Engineer: The target is the bacterial large ribosomal subunit protein uL24: MKKIKIKKDDQVLVIAGKDKGKKGNVIRVITSKNQAVVEGVNISTRHIKARPGVSQTGIVKGESPIHISNLLLVDPETGKSGRAYKKKLEDGSKVRMVKSGRR

The starting binder is a nanobody: QVQLVESGGGLVQAGGSLRLSCAASGFTVELYNMYWYRQAPGKEREWVAAILVHFGDTEYADSVKGRFTISRDNAKNTVYLQMNSLKPEDTAVYYCYVYDGGKYWGQGTQVTVSA

Predicted starting complex, target first:
Amino acid sequence: MKKIKIKKDDQVLVIAGKDKGKKGNVIRVITSKNQAVVEGVNISTRHIKARPGVSQTGIVKGESPIHISNLLLVDPETGKSGRAYKKKLEDGSKVRMVKSGRR
Amino acid sequence: QVQLVESGGGLVQAGGSLRLSCAASGFTVELYNMYWYRQAPGKEREWVAAILVHFGDTEYADSVKGRFTISRDNAKNTVYLQMNSLKPEDTAVYYCYVYDGGKYWGQGTQVTVSA
């Protein structure tokens, strides 16, 4: 069974929740939790505790991970969002495409 | 009012290095994710590097990982991009970026890498 995953560098659209309608680049994917960090999305305040090896402490505001079910891939060529699929080229390589929401 | 001013761009030969600076005002860089983007002529603006405050670390686009380093000096409220092993494809206007209730961009600084 194949899964089409959101990847680092993708542009995505938020489809649910407080950030619905926002677009941003995927900065990090957290595969174990099916989450992603998206620029400008899910901003929250967090207290970073002091510990050995950590240079950042105190109260910060940054992008918290968001579950990938809240995201759609945005096609960089058209700017339209939709479900991703893989297309196999004649040389055996695969490219990731975005299926238009027109259907 | 949030302002970002990039500097440090210039002309450099391939294989060379540059350090870009982004002086920020109107907010504290220590508290926010800070980003570098770039835009080559005729291309869309693309993400380059980020400081991720919730994780205490950094992340890079695959095209620059291992060559570029994002950092900050909290006392100067300034973000840096150290660019090593430069290639002609790194030629672009480089922008500092922060999201703080809205999208804030600097004016950009030109980097040109000659063969």

Numbering runs sequentially along each chain, not by an antibody scheme. Where does the nanobody sit?

Analyst: It covers several strands and their adjoining loops. CDR1 follows the target's K61 to E63, CDR2 reaches I27, R28 and the patch around R46 and V60, and CDR3 lies near E39 and I43. The framework meets target K8, D9 and N25. All structures and outcomes here are computed, with each substitution's effect inferred from a prediction of the interface rather than measured.

Engineer: Each trial is compared with the reference, the best design so far. What does L52->F do in CDR2?

Analyst: The predicted effect is strongly negative. The binder's L52 rests against target I27 and R28, whereas the phenylalanine variant has no reliably modelled placement. The ring may be too bulky for that space.

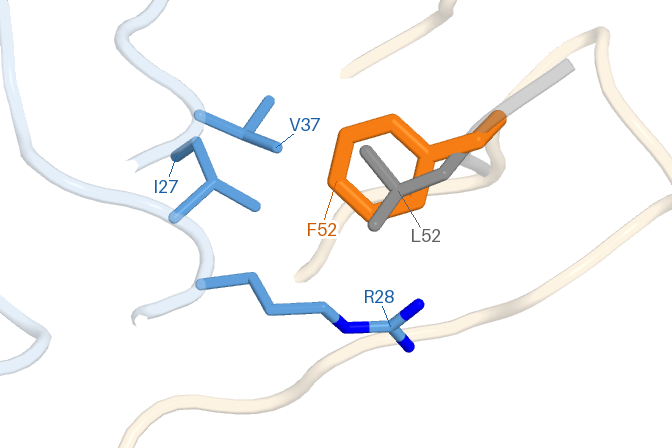
L52->F, laid onto the earlier design's pose near I27, R28 and V37, with the old side chain gray, the new one orange and target residues blue. Each close-up shows one of several predicted models, with close polar atoms joined by dashes; the text counts only contacts that most of the models share.

Engineer: And H54->F, in the same loop?

Analyst: It is predicted to be helpful, and becomes the reference. Histidine forms hydrogen bonds with target S44, R46, G62 and S64. Phenylalanine gives these up but lies against R46 and the stretch from V60 to S64, now including K61. I infer that this patch favors a broad nonpolar ring over those polar links.

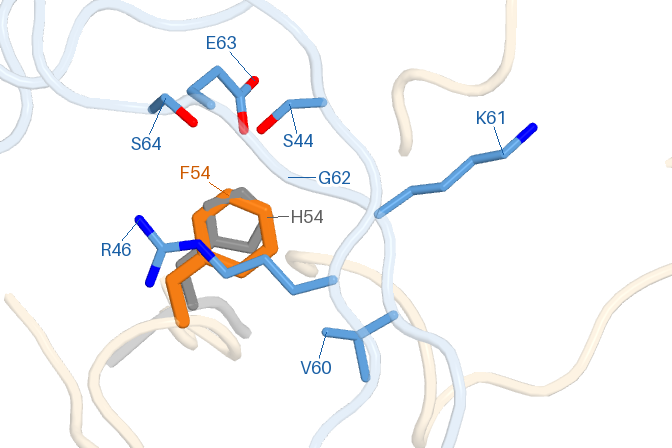
H54->F beside target S44, R46 and V60 through S64.

Engineer: What about L31->Y in CDR1?

Analyst: The predicted effect is positive, so Y31 joins F54 in the reference. Leucine and tyrosine both touch target V60 and make a backbone-to-backbone hydrogen bond with K61. These unchanged contacts do not explain the gain.

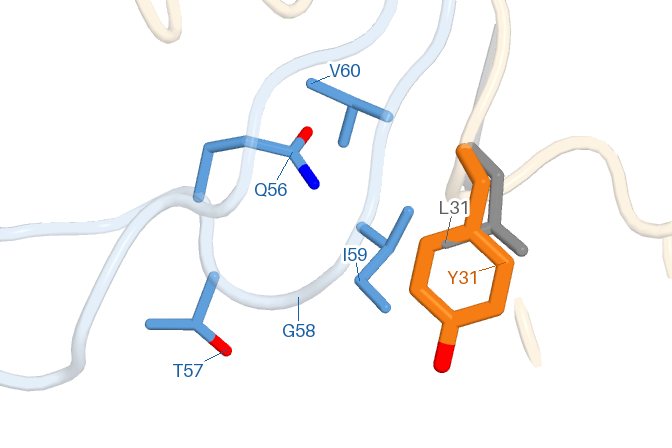
L31->Y beside target Q56 through V60.

Engineer: How does N33->T fare, further along CDR1?

Analyst: That substitution is predicted to be harmful. Asparagine hydrogen-bonds to target E63, while threonine only grazes K61, G62 and E63. Its shorter, branched side chain probably cannot put a donor within reach of the carboxylate. N33 stays.

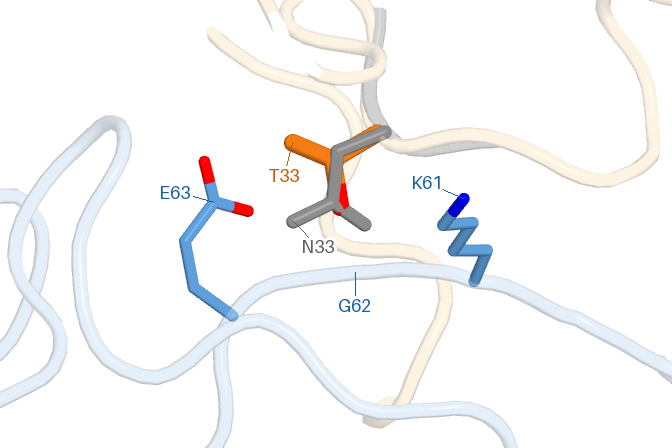
N33->T near target K61, G62 and E63.

Engineer: What happens with Y31->W?

Analyst: The predicted effect is negative. The backbone bond to target K61 survives, but tryptophan leans on G58 where tyrosine meets V60. The larger ring may fit this loop less comfortably, and the reference keeps tyrosine.

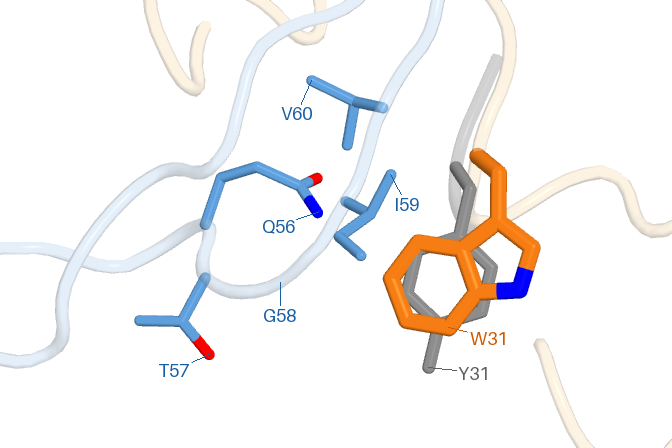
Y31->W beside target Q56 through V60.

Engineer: And L52->Y?

Analyst: It is predicted to be very harmful. In the reference, leucine sits against target I27; with tyrosine, the complex has no dependable predicted arrangement. As with phenylalanine, crowding by the ring is a plausible cause.

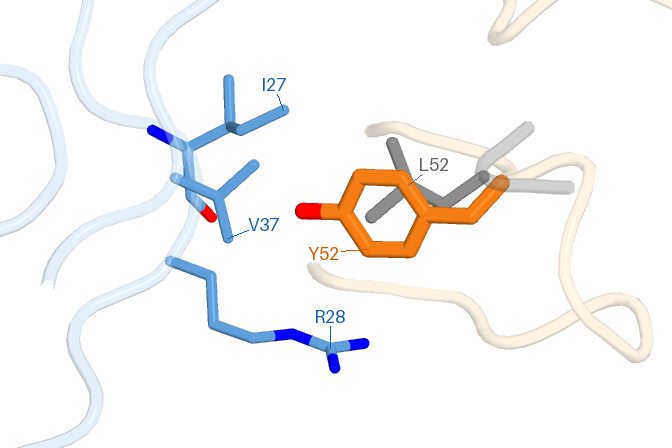
L52->Y near target I27, R28 and V37.

Engineer: What of Y31->M + Y97->H + Y99->F, spanning CDR1 and CDR3?

Analyst: Together they are predicted to be harmless, with no clear gain, so the reference stands. Methionine touches target I59 instead of V60 and keeps the K61 backbone bond. Histidine preserves tyrosine's hydrogen bond to target E39, and phenylalanine adds G40 to the contact with I43. The binder's K103 gains a salt bridge to E39, while its D62 loses a backbone bond to target D9. Individual effects could be small or could cancel.

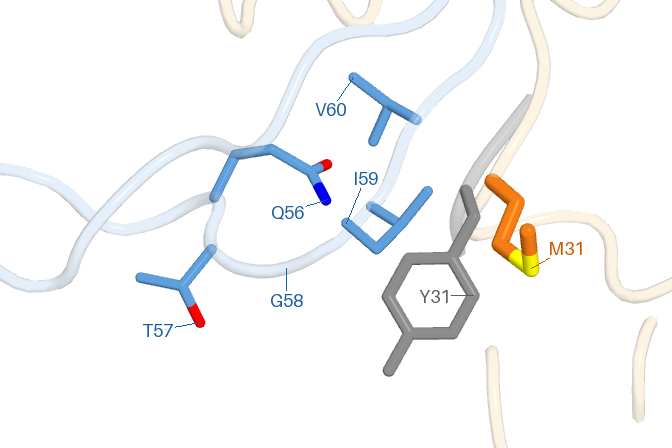
Y31->M beside target Q56 through V60.

Engineer: Does G102->E in CDR3 change anything?

Analyst: The predicted effect is neutral. Neither glycine nor glutamate makes lasting contact with the target, which probably explains the tolerance. The binder's D100 gains a backbone hydrogen bond to target K61 without a clear benefit, and G102 stays.

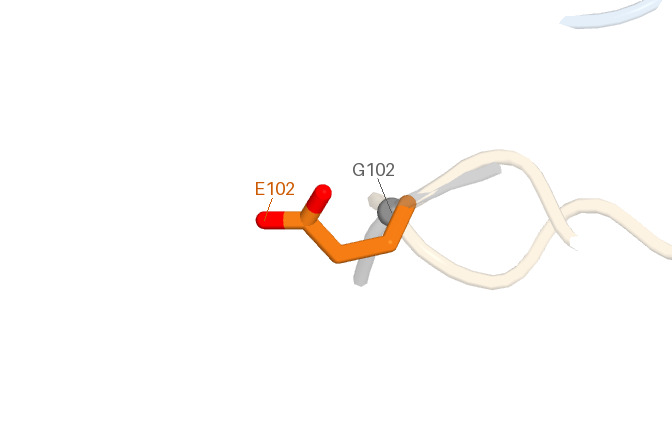
G102->E, with no target residue close enough to be drawn.

Engineer: How about F54->K?

Analyst: A large negative effect is predicted. The ring's contact with target R46 and V60 through S64 gives way to a complex that cannot be placed with confidence. Lysine lacks a flat face and would bring positive charge close to R46, and either could be responsible.

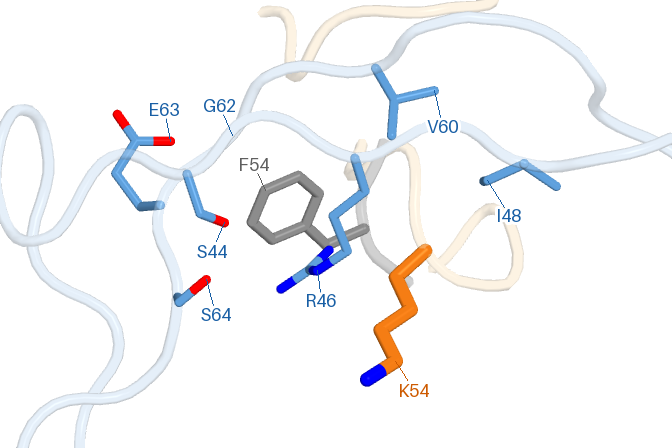
F54->K near target R46, I48, V60 and G62 through S64.

Engineer: What does L52->D do?

Analyst: It is predicted to be severely harmful. Leucine's contact with target I27 is replaced by no trustworthy pose at all. Although target R28 is nearby, a short, charged side chain is a poor partner for isoleucine. Taken with the aromatic variants, this suggests that both shape and nonpolar character matter.

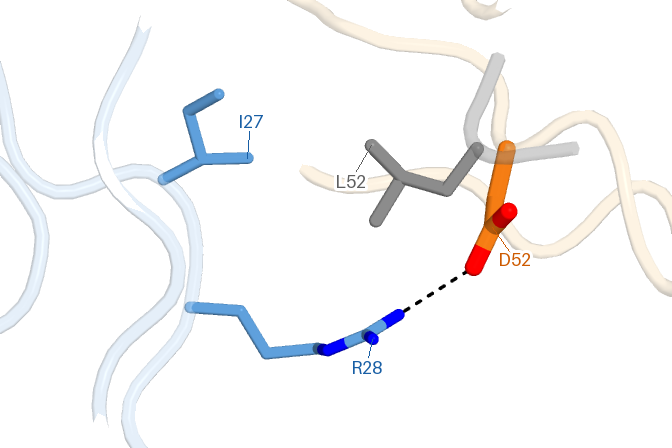
L52->D near target I27 and R28.

Engineer: And D57->S + Y97->K + D100->T, across CDR2 and CDR3?

Analyst: The combined predicted effect is negative, and none is kept. Serine reduces the salt bridge with target R28 to a hydrogen bond, and the binder's T58 loses its backbone bond to that arginine. Lysine replaces tyrosine's hydrogen bond to target E39 with a salt bridge. Threonine loses aspartate's faint contact with target K61. The weaker hold on R28 may outweigh the new charge pair, but no substitution is isolated.

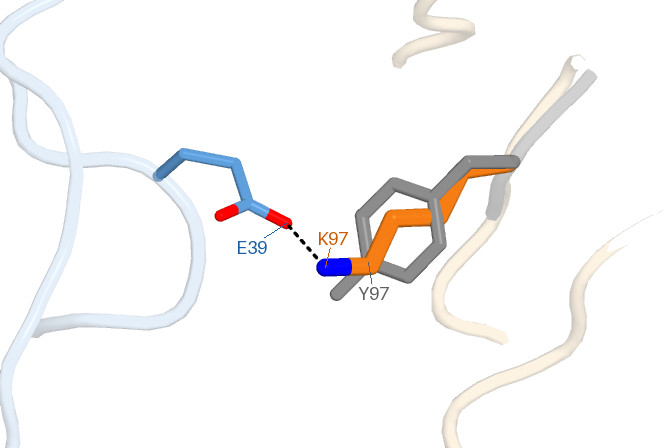
Y97->K beside target E39.

Engineer: What about Y31->Q?

Analyst: This one is predicted to be harmless, though no improvement, so Y31 remains. Glutamine keeps the backbone bond to target K61 and drops the contact with V60. That contact therefore seems dispensable, and cannot by itself explain the preferences at this position.

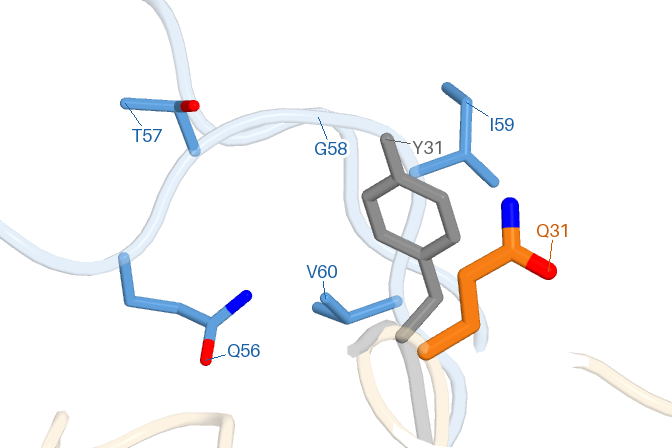
Y31->Q beside target Q56 through V60.

Engineer: And its CDR1 neighbor, with E30->T?

Analyst: The predicted effect is negative, so E30 stays. Both residues make a backbone hydrogen bond with target Q56. Elsewhere, the binder's Y99 gains a hydrogen bond to target K22, and its D62 moves away from target D9, losing both a bond and a like-charge contact. These mixed changes offer no clear explanation.

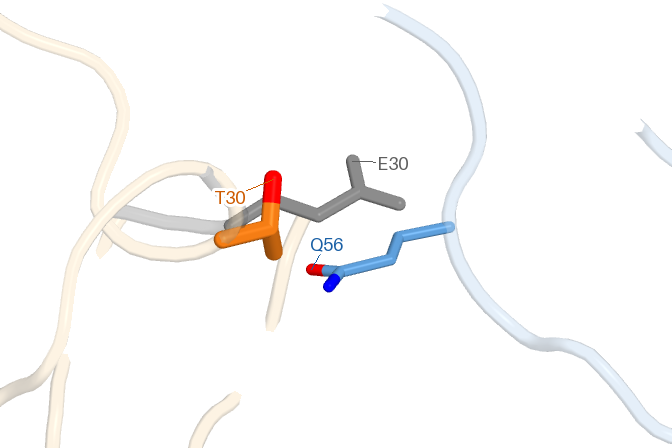
E30->T beside target Q56.

Engineer: How does Y97->W + Y99->V + K103->R fare in CDR3?

Analyst: The set is predicted to be helpful, and all three enter the reference. Tryptophan keeps the hydrogen bond to target E39, though with less packing than tyrosine. Valine meets E39 and G40 as well as I43. Where lysine only brushes E39, arginine lies against it, forms a salt bridge, and hydrogen-bonds to the backbones of target K23 and E39.

The binder's Y37 also gains a hydrogen bond to E39, and its N33 a backbone bond to target K61. Arginine can donate several hydrogen bonds at once, and a fuller network around E39 is a plausible reason for the gain, but the credit belongs to the set.

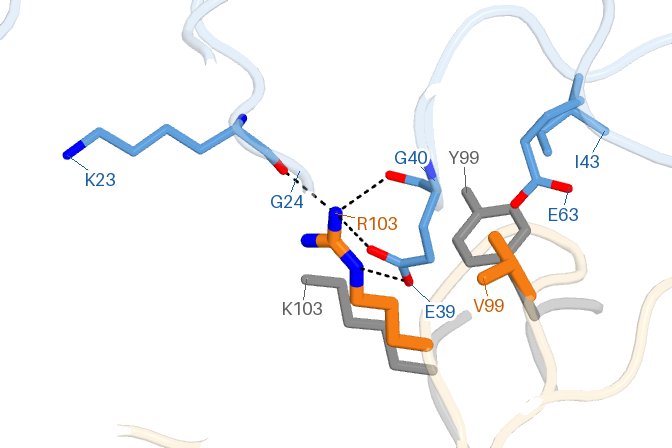
Y99->V + K103->R near target K23, E39, G40 and I43.

Engineer: What does Y35->H do, at the end of CDR1?

Analyst: It is predicted to be harmful. Histidine retains the hydrogen bond to target E63 but loses tyrosine's close fit against I27, E39 and E63. In the framework, Y37 loses its bond to target N25, and W47 its hold on target D9. The larger ring probably fills space and supports these neighbors, and Y35 is retained.

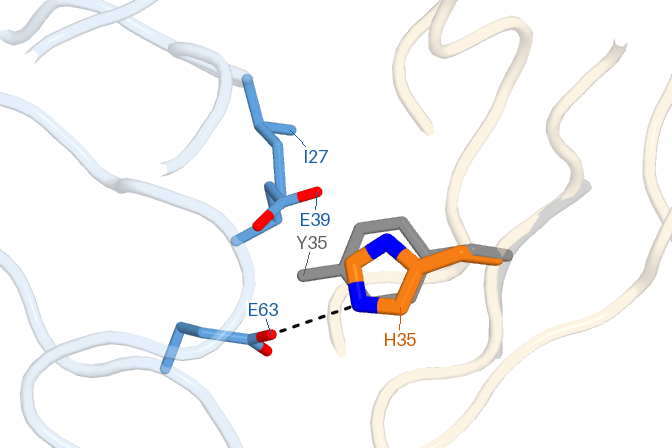
Y35->H among target I27, E39 and E63.

Engineer: What happens with L52->D now that the reference has the new CDR3?

Analyst: Again the predicted effect is strongly negative. Leucine still lies against target I27, and the aspartate variant again yields no credible placement. The added CDR3 contacts apparently cannot compensate for a charge at this nonpolar spot.

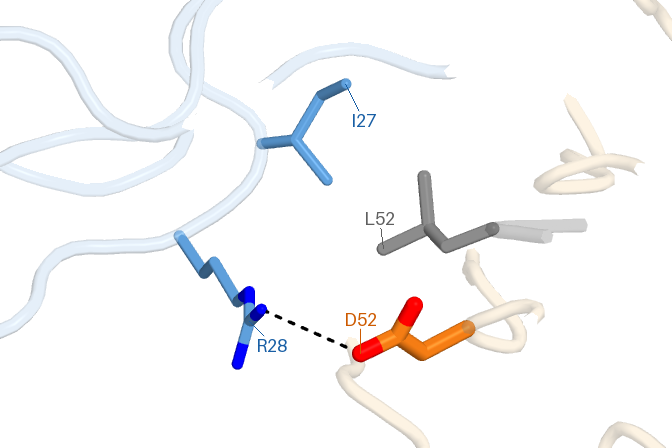
L52->D beside target I27 and R28.

Engineer: And F54->P?

Analyst: Proline is predicted to be very harmful. The contacts with target R46 and V60 through S64 disappear, replaced by a touch on I48 and a backbone bond to Q56. The binder's N33 also loses its backbone bond to target K61. CDR2 appears to shift, perhaps because proline restricts the backbone and cannot cover the same surface.

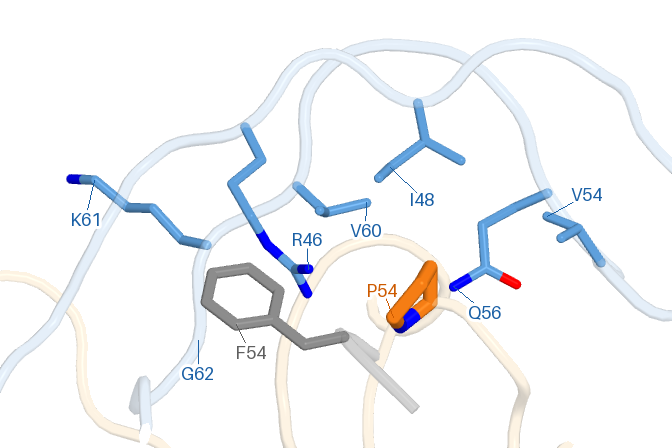
F54->P near target R46, I48, Q56 and V60 through G62.

Engineer: What about Y31->N + F54->L + W97->Y?

Analyst: Their joint predicted effect is negative, leaving the reference unchanged. Asparagine keeps the backbone bond to target K61 but loses V60. Leucine still reaches target R46, G62 and S64, but not V60, K61 or E63. Tyrosine keeps the E39 hydrogen bond and lies closer against that residue. Reduced coverage at position 54 fits the other trials there, although the blame cannot be assigned to one substitution.

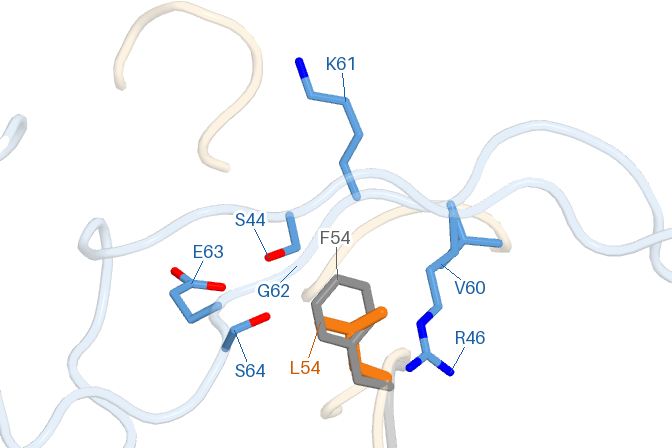
F54->L beside target S44, R46 and V60 through S64.

Engineer: Which design is best overall, and what does this target want from a binder?

Analyst: The best carries L31->Y + H54->F + Y97->W + Y99->V + K103->R. It is predicted to be far better than the start, with a confidently modelled interface. Its sequence is: QVQLVESGGGLVQAGGSLRLSCAASGFTVEYYNMYWYRQAPGKEREWVAAILVFFGDTEYADSVKGRFTISRDNAKNTVYLQMNSLKPEDTAVYYCWVVDGGRYWGQGTQVTVSA

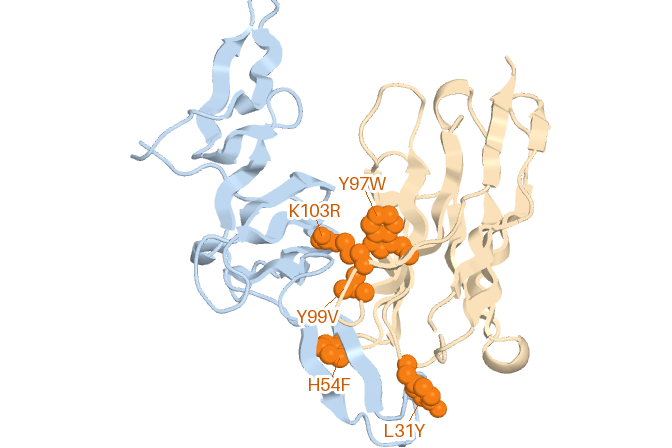
The whole final complex, with the target pale blue, the binder pale orange and the side chains that differ from the start as orange spheres.

The predictions favor nonpolar side chains of particular shapes in CDR2: leucine at 52 against target I27, and phenylalanine at 54 spread over target R46 and V60 through S64. They strongly disfavor phenylalanine, tyrosine or aspartate at 52, and lysine or proline at 54.

In CDR1, they favor N33 and Y35 as hydrogen-bond partners for target E63, with the tyrosine also filling the space beside I27 and E39. Smaller replacements fare worse at both. Position 31 keeps its backbone bond to target K61 throughout, with tyrosine or glutamine preferred to leucine or tryptophan. At 30, glutamate is preferred to threonine for unclear reasons.

Around target E39, the predictions favor W97, V99 and R103 as a group, supplying hydrogen-bond donors, a compact nonpolar contact and a positive charge. The best design also retains acidic D57, E59 and D62 facing target R28 and K8, though none is tested alone. Position 102, clear of the target, tolerates glutamate but shows no predicted gain from it.